# Design review: a nanobody against a bacterial GAF domain

A glutamate stood out at this site, a charged side chain on a strand beside a hydrophobic patch of valines and a phenylalanine. It belonged to the target, a GAF domain-containing protein from an Actinomycetes bacterium, and the binder was a 121-residue nanobody. Nothing was measured: every structure and outcome here was computed.

Target sequence: MDLDEYIAATVARLHRDERSFDWVGVYVVEGDTLVLGPYEGKPTDHDSIPAGQGVCGAVAASGLTEIVPDVRIRPGHIACDLNTRSEVVVPIVVRGEVFGVLDVDSDTLDAFGEREVGVIERAAKEIAARV

Starting nanobody: QVQLQESGGGLVQAGGSLRLSCAASRSTDIFLSENWYRQPPGMQRELVATISIFGRTKYADSVKGRFTISRDRARNTVYLQMNSLKPEDTGVYYCNAHVYDRRRYKLGDYWGQGTQVTVSS

A model of the two together, with the target as the first chain:
């Protein structure tokens, strides 16, 4: 299975299997830009995100998972949809470098506890193993 | 490393069509995006079309609706179908790829030599 097909299948599985994962997508780092890959959920206007912008840009720069229990009080949040209330962004790390990010949004406030974050982090590691 | 070779350029009358091809050498690296640029006479090189590894495409406003970028992974080839050609489309067309080097874990930028497209009135 090619990398792009694997990522699309992973995103679809997460969106299908987890009730609170209202939007699931991957961005891949390409120079100074995060480029949108496969996603499930409502369409987004953010086909690309400049490096360092938004939660996705911050995670790409830091290489550290960011859990946003309430997007309305997080400075610099880039809203994909008006209904989004919480977000988790997990880096896809290959040999110590950020290849991309796995971005999960929920319409539910504080939707991402330890279990949900673990599911997302495991998926990010599975994608990284395929790069 | 990665080598790109354009073909399919030539002379065509306005209103006509051409299909450009960009053949890539075989590689285990990851092609994140593949792009067509053009350089009109006496002007700077400009992006014409892009296709990402995920199949998303983008076009310059001047070519939307007339040009189509596509990819054939079995042949390691990217195409630019150019319809309803205008004299303004005259220029050297370049294939470009942004390729993730799996050994170095870095993005590389590769260019073909270019192919001439001339659209006569």
């Amino acid at each position: 299975m090619d990398l792009d097909e694997y990522i699309a299948a992973t995103v679809a599985r997460l969106h299908r299997d987890e009730r609170s994962f209202d939007w699931v997508g991957v961005y891949v780092v390409e120079g100074d830009t995060l480029v949108l890959g496969p996603y499930e959920g409502k369409p987004t206007d953010h086909d690309s995100i400049p490096a360092g912008q938004g939660v996705c840009g911050a995670v790409a720069a830091s290489g550290l998972t960011e859990i946003v229990p309430d997007v309305r009080i997080r400075p610099g949040h880039i809203a994909c949809d008006l209904n989004t209330r919480s977000e988790v962004v997990v880096p896809i790390v290959v040999r110590g470098e950020v290849f991309g990010v796995l971005d999960v949004d929920s319409d539910t406030l504080d939707a991402f506890g330890e279990r949900e974050v673990g599911v997302i982090e495991r998926a990010a590691k599975e994608i990284a193993a395929r790069v | 490393q990665v080598q790109l070779q354009e073909s399919g350029g030539g002379l065509v009358q306005a209103g006509g069509s051409l299909r450009l091809s960009c053949a890539a050498s075989r590689s285990t690296d990851i092609f994140l995006s593949e792009n067509w640029y053009r350089q009109p006479p006496g002007m700077q090189r400009e992006l014409v079309a892009t296709i990402s590894i995920f199949g998303r495409t983008k076009y310059a406003d001047s070519v939307k609706g007339r040009f189509t970028i596509s990819r054939d992974r079995a042949r390691n080839t990217v195409y630019l179908q150019m319809n309803s050609l205008k004299p303004e489309d005259t220029g050297v067309y370049y294939c470009n790829a942004h390729v993730y080097d799996r050994r170095r874990y870095k993005l590389g930028d590769y260019w073909g030599q270019g192919t001439q497209v001339t659209v006569s009135s």

Numbering runs sequentially along each chain and follows no antibody scheme. In the starting model, the glutamate, target E30, accepted a hydrogen bond from binder S33. Binder F54 lay among target D4, I7, V28, G37 and P38, while R73 in the nanobody framework formed salt bridges with target D2 and D4.

1. Relative to the starting design, L32I/Y100F/Y105V strengthened the predicted association. In CDR1, I32 kept target V28 and F99 and added E30. In CDR3, F100 stayed against target F99 and V131, while V105 lost a hydrogen bond to target R95 but reached E97. Binder R102 gained a backbone hydrogen bond to target R95. Neither tyrosine hydroxyl seemed necessary, though no single mutation could be credited. This mutant became the running best.

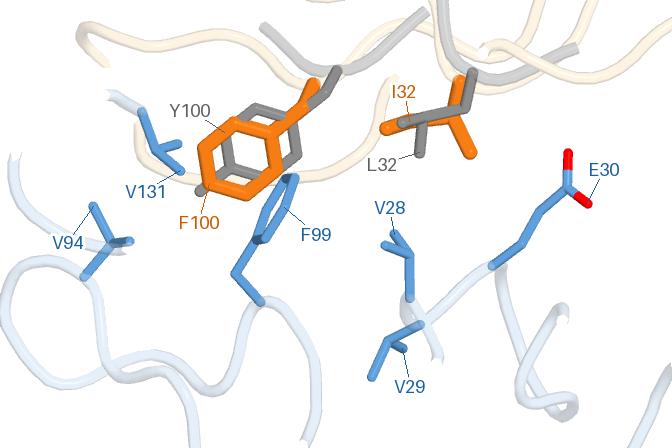
L32I and Y100F near target V28, E30, F99 and V131, with old side chains gray, new ones orange and target residues blue. Dashes in these pictures mark polar contacts in a single prediction; the text goes by what most predictions agree on, which may be fewer bonds.

2. With I32Y, predicted binding fell sharply. Isoleucine had fitted against target V28, E30 and F99, whereas the mutant could not be placed reliably. The tyrosine ring was probably too large for that space.

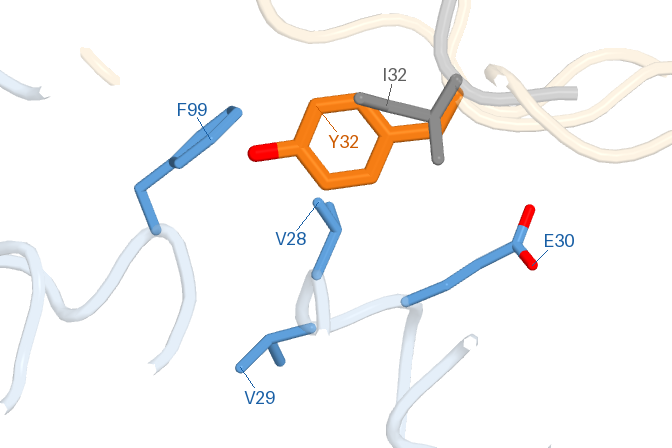
I32Y beside target V28, V29, E30 and F99.

3. Swapped into the running best, R102L/L107N severely impaired modelled binding. In CDR3, L102 retained the contacts with target R95 and V131 but lost arginine's hydrogen bond to the target R130 backbone. Binder N107 made no lasting contact where leucine had rested on target E30. Either loss could have contributed.

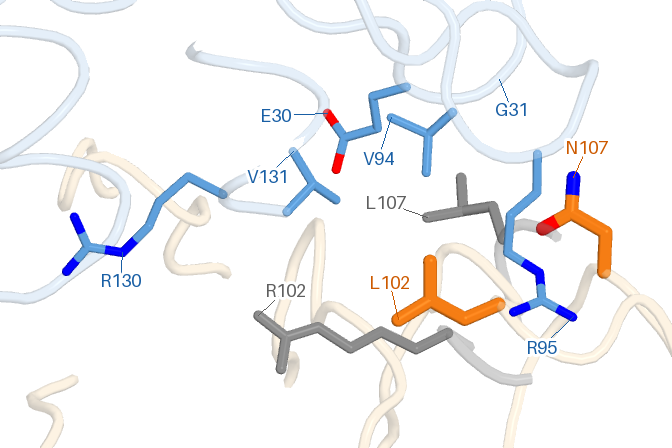
R102L and L107N with target E30, R95, R130 and V131.

4. For predicted binding, S33G/S52T/F54L was very harmful. No dependable complex emerged. Glycine removed the hydroxyl that had bonded to target E30, and leucine replaced the CDR2 ring seated among target I7, V28 and P38. Both were plausible causes, but neither was tested alone.

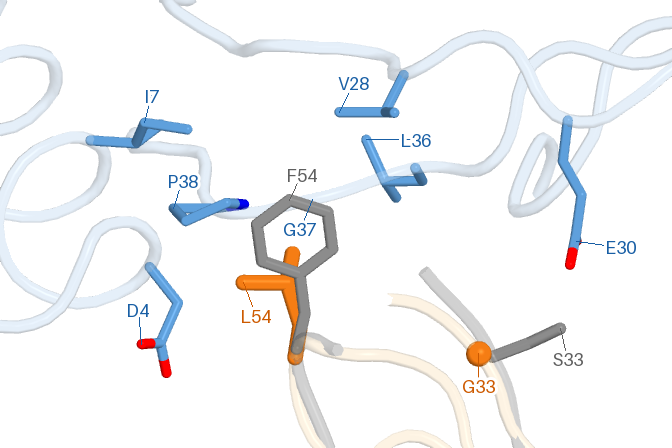
F54L and S33G with target D4, I7, V28, E30, G37 and P38.

5. The binder bearing H98L was predicted to engage the target less tightly than the running best. In that design, this CDR3 histidine both touched target E30 and hydrogen-bonded to it; leucine kept only the touch. A polar neighbour probably suited the carboxylate better than a hydrocarbon did.

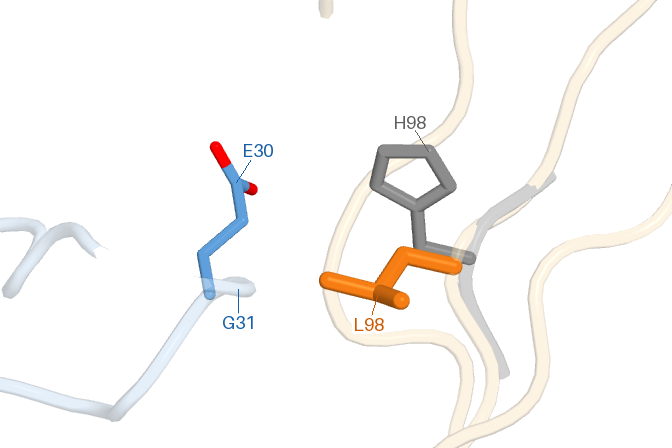
H98L beside target E30 and G31.

6. Relative to the running best, I30F/S52R weakened the computed association. Binder F30 met target L3 and V131, as isoleucine had, and R52 in CDR2 formed salt bridges with target E30 and D47. However, binder I32 lost target F99, and binder R56 lost its hydrogen bond to the target L36 backbone. The added bulk may have displaced these neighbours, outweighing the new charge pairs.

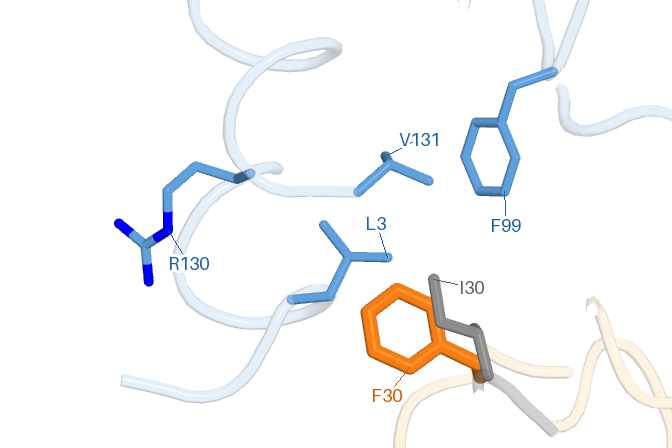
I30F near target L3, F99, R130 and V131.

7. With S52T/I53M in CDR2, predicted binding went up. Serine had only grazed target V35, whereas threonine, with its extra methyl group, settled against it. Isoleucine had brushed target D4, whereas the longer methionine reached L3. Binder I30 also gained target F99. Better hydrophobic packing was the likely reason, and both mutations were carried forward.

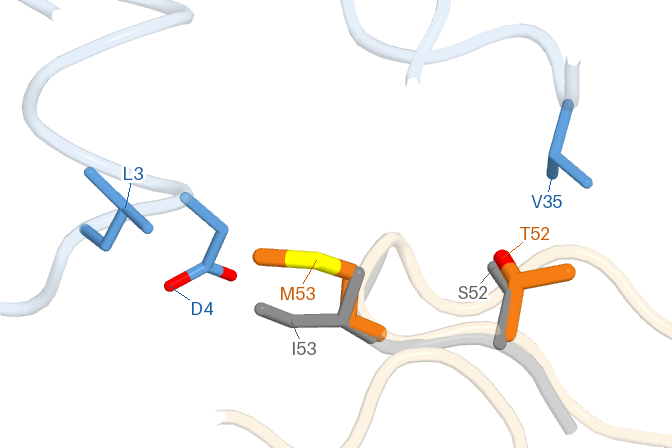
I53M and S52T with target L3, D4 and V35.

8. Swapped into the running best, F31Y left modelled binding about the same. Neither ring at this CDR1 position held a consistent contact with the target. Contacts elsewhere shifted without net effect, including loss of the hydrogen bond from binder H98 to target E30. The mutation was not kept.

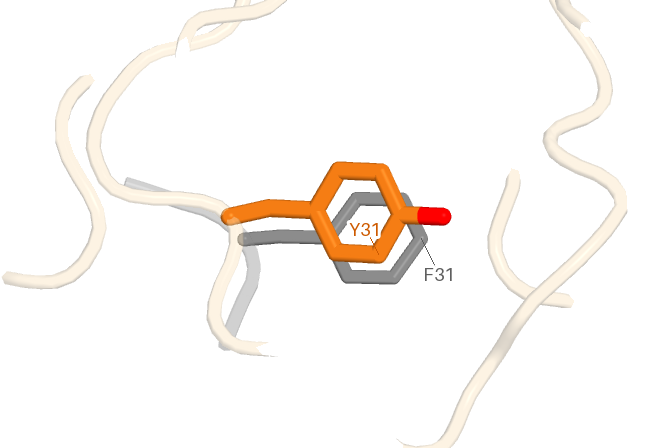
F31Y, with no target residue close enough to be drawn.

9. For predicted binding, R102K/R103Y was highly damaging. Binder K102 kept the backbone hydrogen bond to target R95 but lost R130 and V131, and Y103 gave up a marginal contact with target R95. Binder L107 also moved off target E30. Positive charge alone seemed insufficient at position 102, although the second mutation clouded that reading.

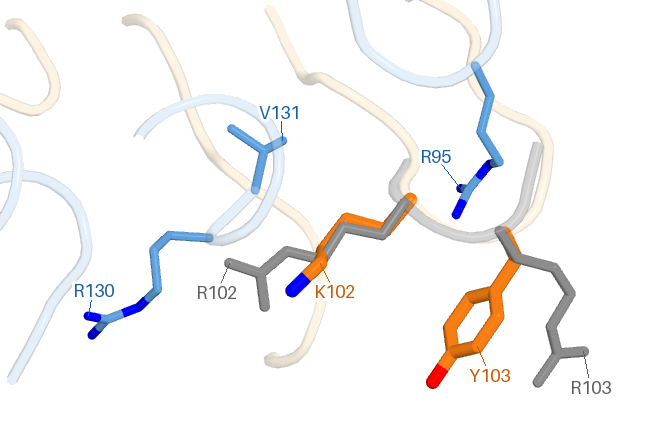
R102K and R103Y near target R95, R130 and V131.

10. The binder bearing R56G/F100I was predicted to engage the target far less tightly than the running best, and its placement was uncertain. Glycine could not replace the CDR2 arginine's hydrogen bonds to the backbone of target L36 and G37. Isoleucine removed the ring lying on target F99 and V131. The two effects could not be separated.

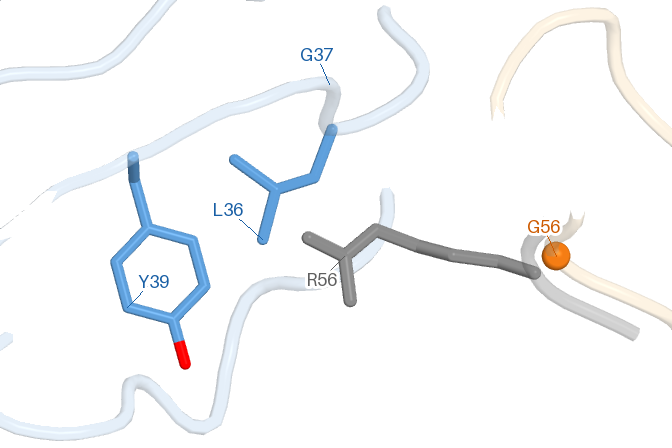
R56G beside target L36, G37 and Y39.

11. Relative to the running best, S33H/M53V/R102I greatly weakened the predicted association. The original residues, one from each CDR, had contacted target E30, L3 and the R95/R130/V131 cluster, respectively. With no trustworthy arrangement for the mutant, contacts could not show which mutation mattered most.

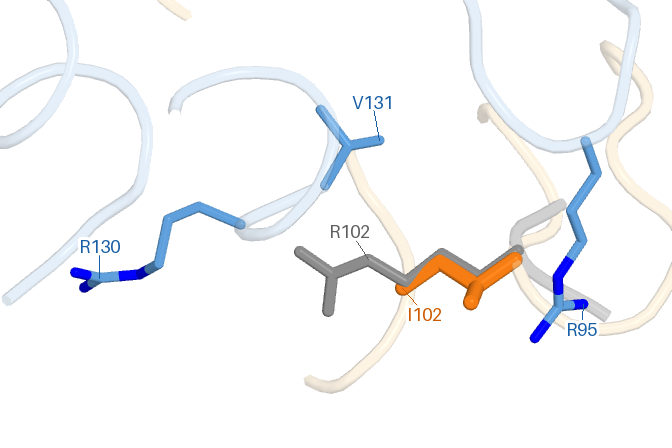
R102I near target R95, R130 and V131.

12. With I32L/F100W, predicted binding stayed roughly level. Binder L32 still met target V28, E30 and F99, and W100 still covered target F99 and V131. The patch apparently accepted this pairing of a similar aliphatic residue and a larger aromatic one. The running best kept I32 and F100.

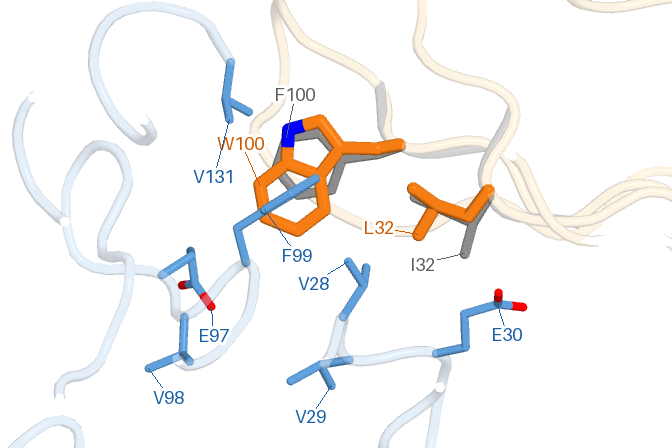
I32L and F100W with target V28, E30, F99 and V131.

13. Swapped into the running best, R102H severely impaired computed binding. Like leucine before it, histidine preserved the contacts with target R95 and V131 but lost the hydrogen bond to the R130 backbone. This single mutation isolated the importance of binder R102, whose long reach and guanidinium group probably suited that helix end.

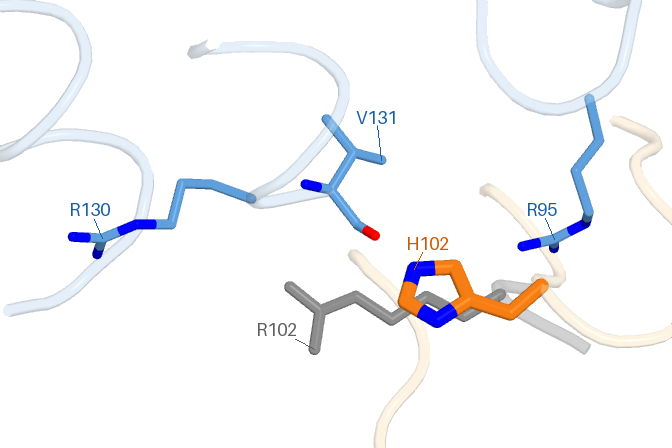
R102H near target R95, R130 and V131.

14. For modelled binding, I32P/R102K/R103L was strongly detrimental, leaving no reliable complex to inspect. Proline may have distorted CDR1 where isoleucine had met target V28, E30 and F99, but replacing binder R102 could also have explained the drop.

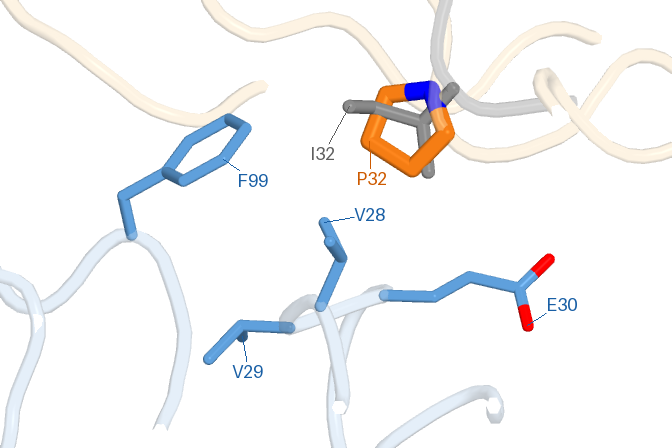
I32P beside target V28, V29, E30 and F99.

15. The binder bearing L107F was predicted to engage the target more tightly than the running best. Leucine had leaned on the charged target E30, whereas phenylalanine lay against target V29, E97 and F99, probably a better match for a nonpolar side chain. Binder F100 also gained target V94. The hydrogen bond from binder H98 to target E30 disappeared, so its loss alone seemed unlikely to explain mutant 5. L107F was kept.

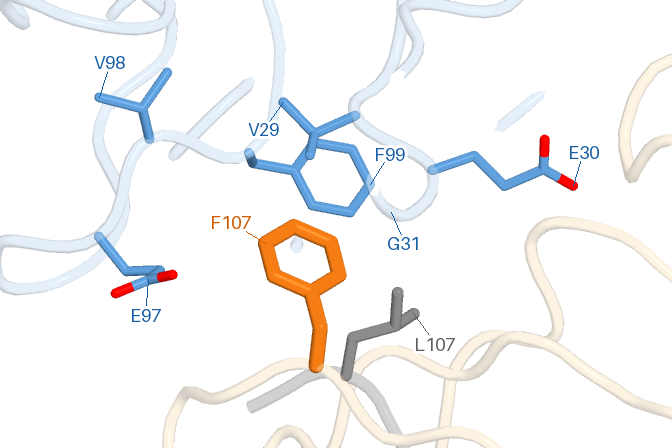
L107F with target V29, E30, E97 and F99.

Mutant 15 was the best design overall. It carried L32I/S52T/I53M/Y100F/Y105V/L107F, and its predicted binding was far better than that of the start, with a confidently modelled interface.

Final nanobody: QVQLQESGGGLVQAGGSLRLSCAASRSTDIFISENWYRQPPGMQRELVATITMFGRTKYADSVKGRFTISRDRARNTVYLQMNSLKPEDTGVYYCNAHVFDRRRVKFGDYWGQGTQVTVSS

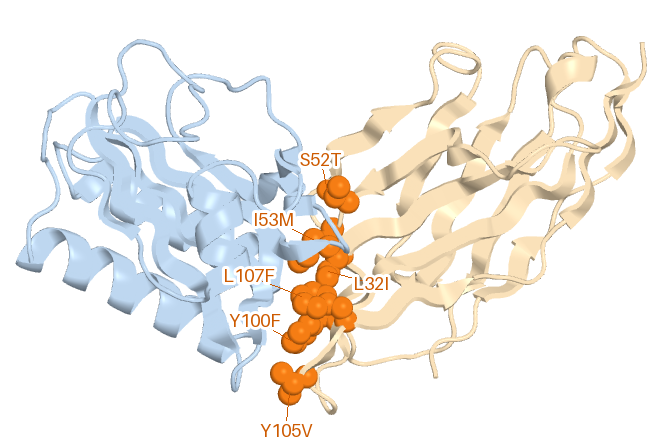
The final complex, with the target pale blue, the binder pale orange and side chains that differ from the start as orange spheres.

The predictions favored hydrophobic coverage around target V28, F99 and V131: medium aliphatic side chains at binder positions 30 and 32, an aromatic ring at 100 and phenylalanine at 107. Binder T52 against target V35 and binder M53 against target L3 helped as a pair, while binder V105 arrived within a beneficial triple. Binder F54, beside target I7 and P38, was replaced only alongside other mutations, so its role rested mainly on its contacts.

Among polar residues, the predictions most clearly favored arginine at binder position 102. Every mutant lacking it fared far worse, although its hydrogen bond to target R130 was not evident in the final model and may not be the whole explanation. The best design also kept binder S33 and H98 beside target E30, binder R56 on the target L36 and G37 backbone, and the untested binder R73 against target D2 and D4. The changes to avoid, on these predictions, were tyrosine at binder position 32, leucine at 98, added bulk at 30 and 52 together, combinations stripping S33, F54 or R56, and replacement of R102.